The target is an acyl-CoA thioesterase of the YbgC/FadM family from an Actinomycetes bacterium. Its binding site combines a largely hydrophobic helical surface, a neighboring strand and loops bearing aromatic side chains. The binder is a 118-residue nanobody, numbered sequentially along its chain. All structures and binding outcomes are computational predictions, and none has been measured.

Target sequence: MPRVLPFTHSLRVRYNECDPQGIVFNANFLLYFDIACTEMWREILGGAGYPDLAGKHGVDVVVAEANVKYLAPVSFDEALDITIESVDLGTTSMTWNLAITREGQRVTEGHVRNVFISPETWKPVEMPAEVREALA

Starting nanobody: QVQLVESGGGLVQAGGSLRLSCAASRSIFGILLMGWYRQAPGKQRELVADIMSGGSTNYADSVKGRFTIARDNAKNTAYLQMNSLKPEDTAVYYCNAVRAGRPLELLWGQGTQVTVSS

In the starting model, nanobody Leu33, Val98, Leu104 and Leu106 cover the target's helical patch of Ala27, Leu30 and Leu31. Nanobody Leu32 and CDR2 lie along the target strand from Val63 to Tyr70, while framework residues surround target Phe25. Each mutant is built on and compared with the template, the best design so far.

With F29Y, L32G and G101R, the nanobody is predicted to grip the target far worse. In the template, CDR1 residue Phe29 rests against target Trp122 and Leu32 against target Val63 and Glu65, while Gly101 in CDR3 has no lasting contact. The mutant cannot be placed reliably on the target. Removing the leucine side chain may leave a cavity, but the three effects cannot be separated.

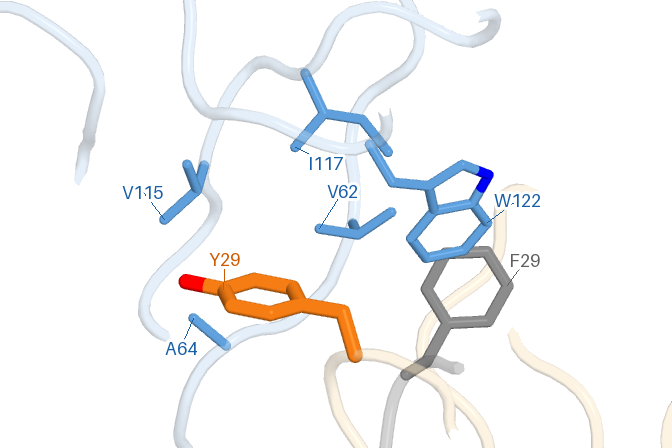
F29Y is shown near target Val62, Ile117 and Trp122, with the old side chain in gray, the new one in orange and target residues in blue. Here and below, any dashes link polar atoms that lie close in one sampled model; some don't hold up in repeat predictions, and the text doesn't count them.

In the presence of G101I, predicted binding is enhanced, and this mutant becomes the template. Neither glycine nor isoleucine at this CDR3 position touches the target consistently, so the contacts do not explain the gain. A β-branched residue could restrict the loop's flexibility.

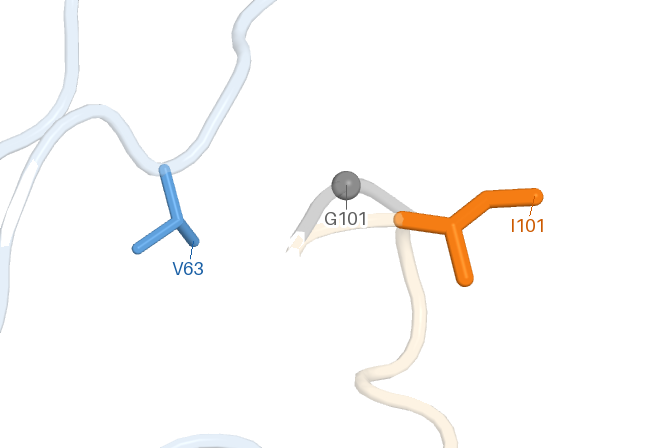
G101I is shown with target Val63.

Following V98M and R102N, the modelled complex is far less stable. In the template's CDR3, Val98 sits on the target's helical patch, and Arg102 lies against target Tyr50 and Val61, hydrogen-bonding to the Val61 backbone. No dependable binding mode emerges for the mutant. Methionine may crowd the patch, and asparagine may be too short to reach the arginine's partners.

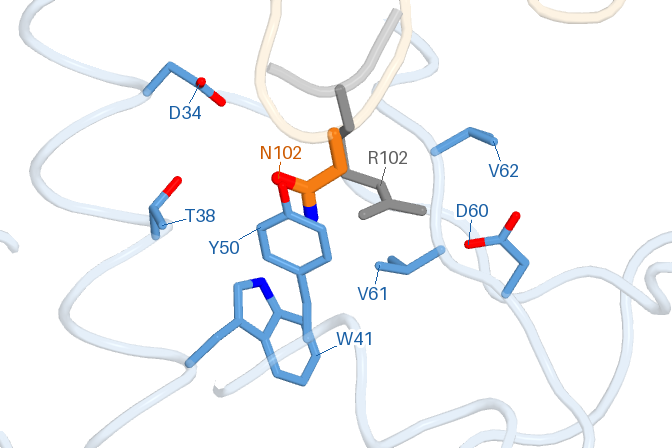
R102N is shown among target residues including Tyr50, Asp60 and Val61.

According to the model, combining I28R, R102K and L104I likely diminishes binding greatly. In CDR1, Arg28 leans on target Trp122, which isoleucine only grazed. In CDR3, Lys102 retains the arginine's packing but lacks its hydrogen bond to target Val61. Ile104 keeps a backbone hydrogen bond to target Asp34 but gives up target Val63, and nanobody Val98 loses target Leu31. These CDR3 losses plausibly outweigh the added CDR1 contact.

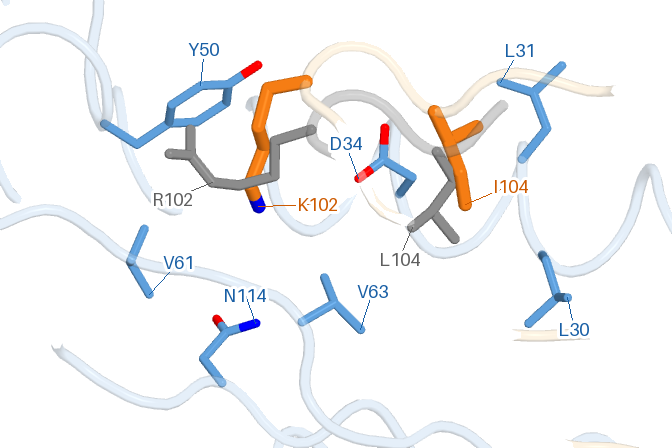
R102K and L104I are shown with target Leu30, Leu31, Asp34, Tyr50, Val61 and Val63.

With A100Y and L104Y, the nanobody is expected to hold the target much more weakly. Template Ala100 meets target Val63, and Leu104 fits among target Leu30, Leu31, Asp34 and Val63. The mutant's position on the target is uncertain, perhaps because this space cannot accommodate two aromatic rings from CDR3.

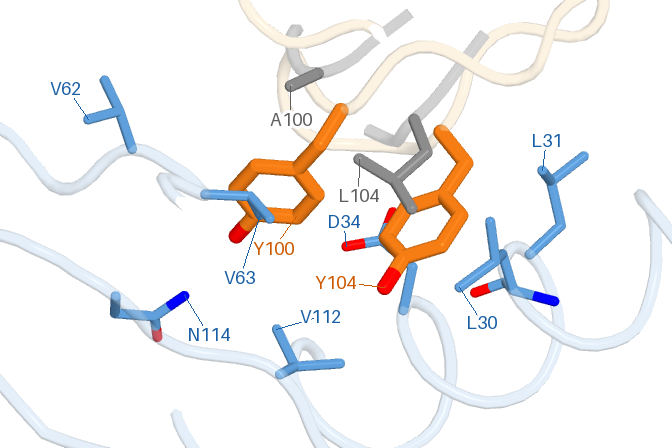
A100Y and L104Y are overlaid on the template's pose near target Leu30, Leu31, Asp34 and Val63.

In the presence of I28A alone, binding appears diminished in the model. The faint contact between this CDR1 position and target Trp122 disappears. Elsewhere, nanobody Asp50 loses its hydrogen bond to target Asn26, and nanobody Leu104 parts from target Val63, suggesting a small shift across the interface.

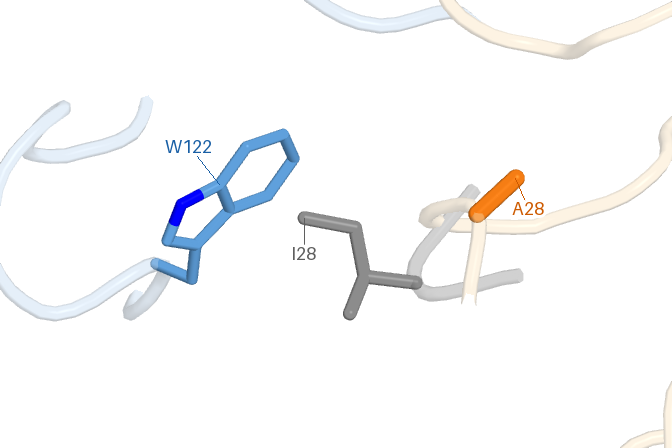
I28A is shown with target Trp122.

Following L32I and R102K, the complex is predicted to be much less stable. Nanobody Ile32 still reaches target Val63 but no longer Glu65. Lys102 gains a salt bridge to target Asp34 and contact with target Val63, yet again lacks the hydrogen bond to the Val61 backbone. The new charge pair apparently cannot offset the altered shape at position 32, the missing guanidinium group, or both.

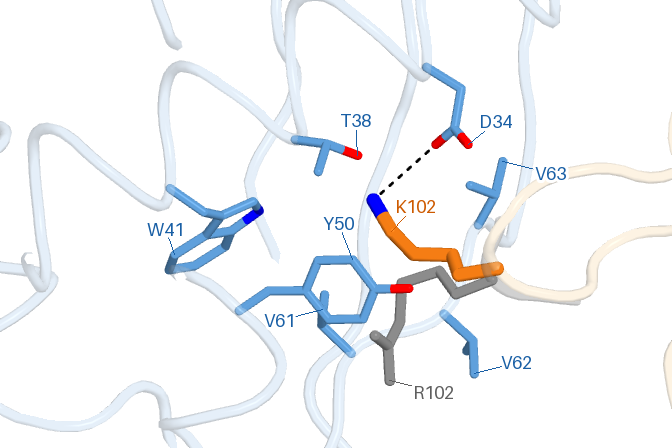
R102K is shown with target Asp34, Tyr50, Val61 and Val63.

From what the model says, L32Y, L33Y and N58D together likely weaken binding severely. The two CDR1 leucines normally span the target's strand and helix, while Asn58 in CDR2 only brushes target Asn26 and Tyr70. The mutant has no well-defined bound arrangement. The tyrosines may be too bulky, although the new negative charge could also contribute.

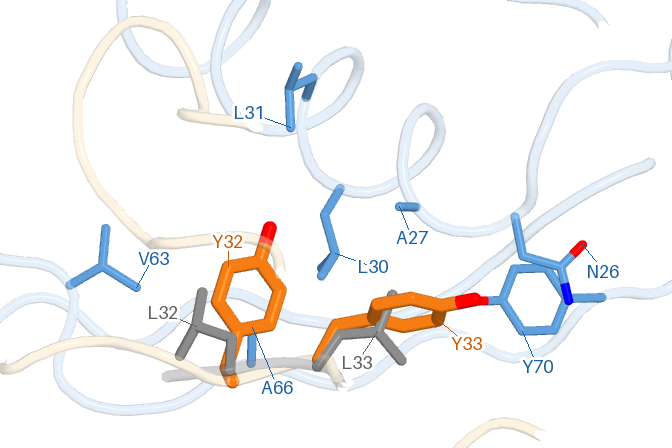
L32Y and L33Y are overlaid on the template's pose near target Ala27, Leu30, Val63 and Ala66.

With L32R, the nanobody's predicted grip is far worse. The leucine's packing against target Val63 and Glu65 gives way to a complex that cannot be modelled with confidence. This single mutation isolates position 32 and suggests that a long, charged side chain suits the mostly nonpolar spot poorly, even with a glutamate nearby.

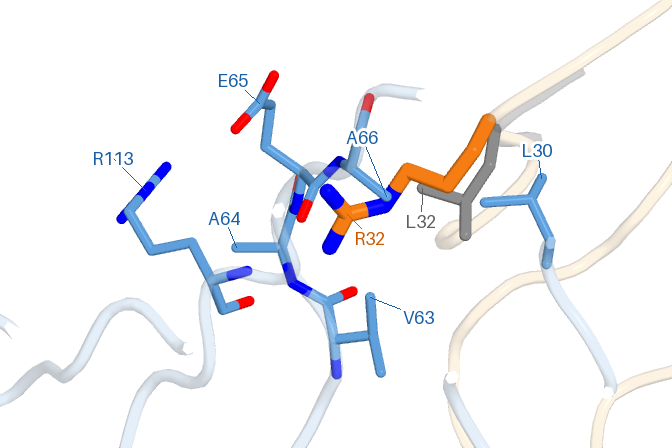
L32R is overlaid on the template's pose near target Leu30, Val63, Glu65 and Arg113.

In the presence of I28A, M52L and I101G, computed binding is enhanced, and all three pass into the template. In CDR2, Leu52 touches target Leu30, Asn67 and Val68, as methionine did, and neighboring Ser53 gains a hydrogen bond to the backbone of target Ala66. Nanobody Ala28 now rests on target Trp122, while the restored Gly101 has no steady partner. Because I28A alone was unfavorable and I101G undoes an earlier gain, better seating of CDR2 by leucine is a reasonable inference, but no mutant tests M52L alone.

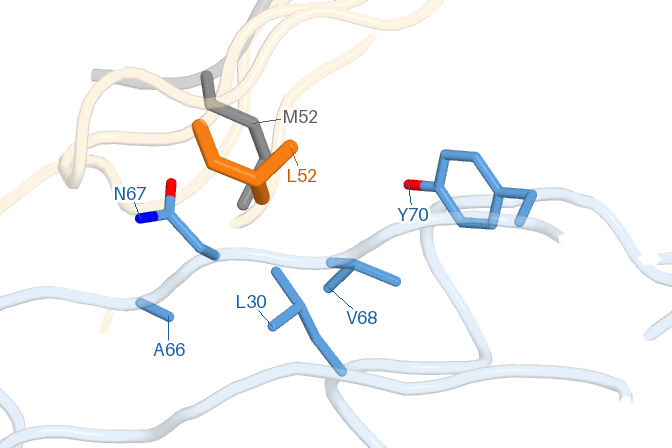
M52L is shown with target Leu30, Ala66, Asn67 and Val68.

Following L52P and S56G, the modelled complex is more stable, and both CDR2 mutations are carried forward. Of the leucine's target partners, Pro52 keeps only Asn67. Gly56 merely skims that residue, losing the serine's packing and backbone hydrogen bond. Nanobody Ala28 also leaves target Trp122, and nanobody Asp50 loses its bond to target Asn26. In exchange, framework Tyr37 hydrogen-bonds to the backbone of target Ala27, and framework Leu47 meets target Tyr70. Proline and glycine may together reshape the loop so that the framework settles closer.

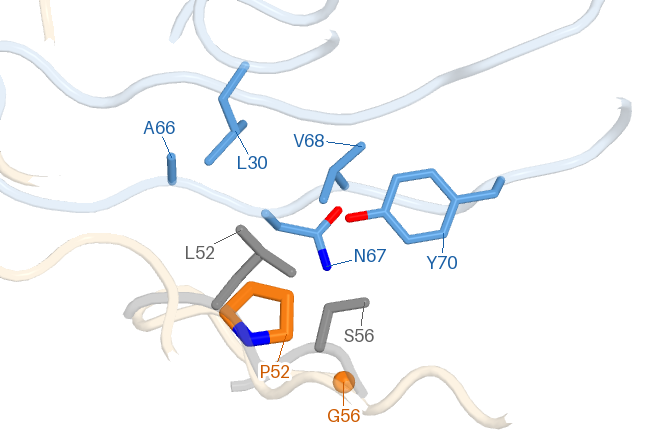
L52P and S56G are shown with target Ala66, Asn67, Val68 and Tyr70.

According to the model, L32V likely has little effect on binding, and the template keeps leucine. The shorter valine makes only glancing contacts with target Leu30 and Val63 through Ala66, and nanobody Val98 loses target Ala27. A small aliphatic residue thus seems tolerated, although the contacts do not explain why looser packing costs so little.

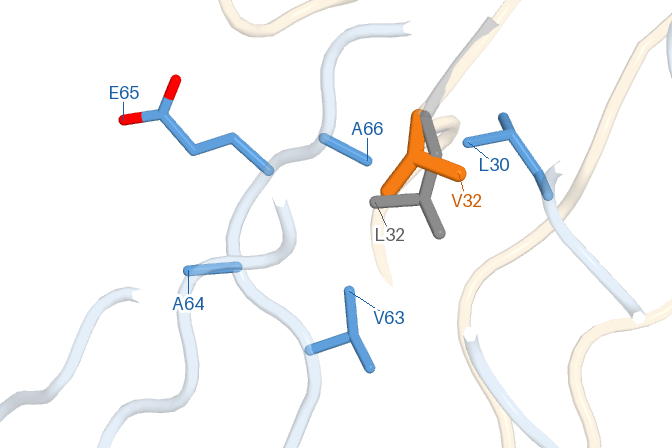
L32V is shown with target Leu30 and Val63 through Ala66.

With L32V and G55L, the nanobody is predicted to grip the target worse. Val32 again sits loosely, and nanobody Val98 again loses target Ala27. Leu55 preserves the glycine's backbone hydrogen bond to target Asn67, while nanobody Arg102 and Leu104 gain packing against target Val61 and Val63, respectively. Since L32V alone is roughly neutral, G55L is the probable cause, perhaps because the CDR2 turn prefers backbone angles accessible to glycine.

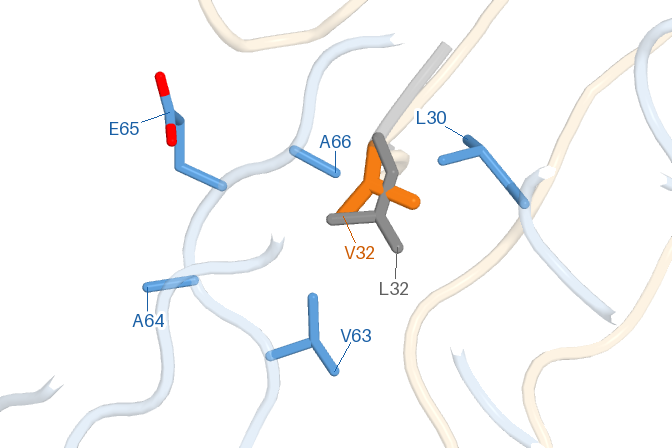
The L32V mutation of this pair is shown with target Leu30, Val63, Glu65 and Ala66.

In the presence of P52A, P103V and L106P, predicted binding is greatly diminished. In the template, Pro52 contacts target Asn67, Pro103 lightly touches target Asp34, and Leu106 covers target Ala27. The mutant finds no convincing orientation. Each mutation adds or removes a proline, so changes in the shape of CDR2 or CDR3 may be responsible.

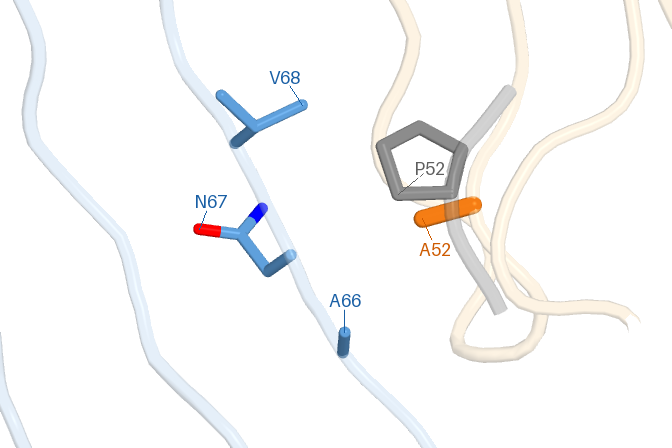
P52A is overlaid on the template's pose beside target Ala66, Asn67 and Val68.

Following L32F, G56P and L106V, the computed complex is far less stable, and its geometry is too uncertain to assign new contacts. Phenylalanine may overfill the leucine's place against target Val63 and Glu65, proline may distort CDR2 beside target Asn67, and valine may fall short of target Ala27. None can be singled out.

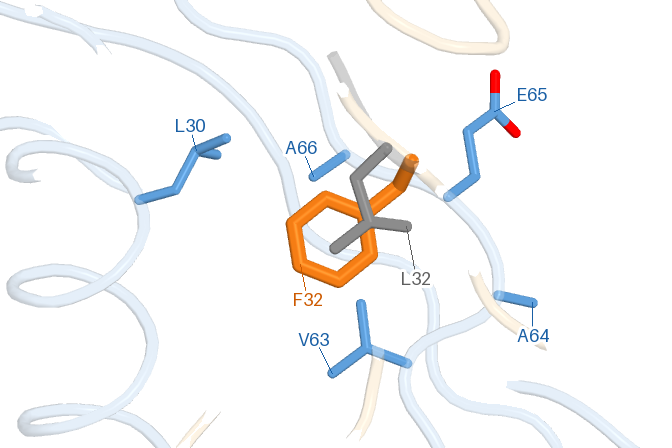
L32F is shown with target Leu30 and Val63 through Ala66.

The best design overall carries I28A, M52P and S56G relative to the starting nanobody. It is predicted to bind far better than the start, with a confidently modelled interface.

Final nanobody: QVQLVESGGGLVQAGGSLRLSCAASRSAFGILLMGWYRQAPGKQRELVADIPSGGGTNYADSVKGRFTIARDNAKNTAYLQMNSLKPEDTAVYYCNAVRAGRPLELLWGQGTQVTVSS

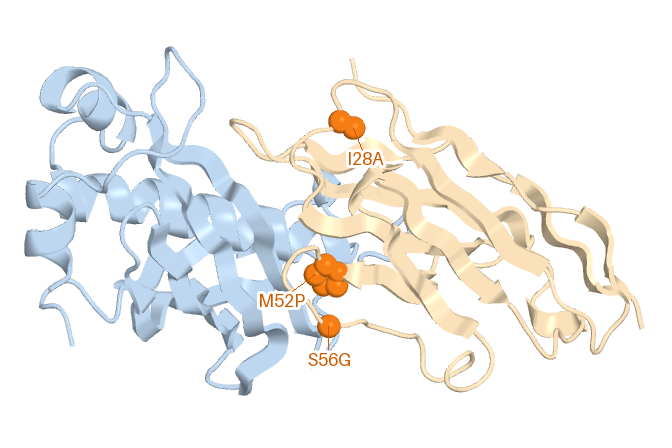
The final complex is shown with the target in pale blue, the nanobody in pale orange and side chains that differ from the start as orange spheres.

For this target, the predictions favor moderately sized aliphatic side chains over the helical patch, supplied by nanobody Leu33, Val98, Leu104 and Leu106. Nanobody position 32 suits leucine against target Val63 and Glu65, with valine tolerated. Arginine appears preferable at nanobody position 102, where it lies on target Tyr50, pairs with target Asp60 and hydrogen-bonds to the target's Val61 backbone. Around this core, nanobody Phe29 meets target Trp122, and framework Tyr37, Arg45 and Trp108 enclose target Phe25.

The predictions also favor a compact CDR2, with Pro52, Ser53 and glycines at 54 to 56, that hydrogen-bonds to target Ala66 and Asn67. They argue against arginine at nanobody position 32 and probably leucine at 55. Less certainly, because the evidence comes from combined mutations, they discourage aromatic residues in the aliphatic core, replacing Arg102 and moving prolines within CDR3.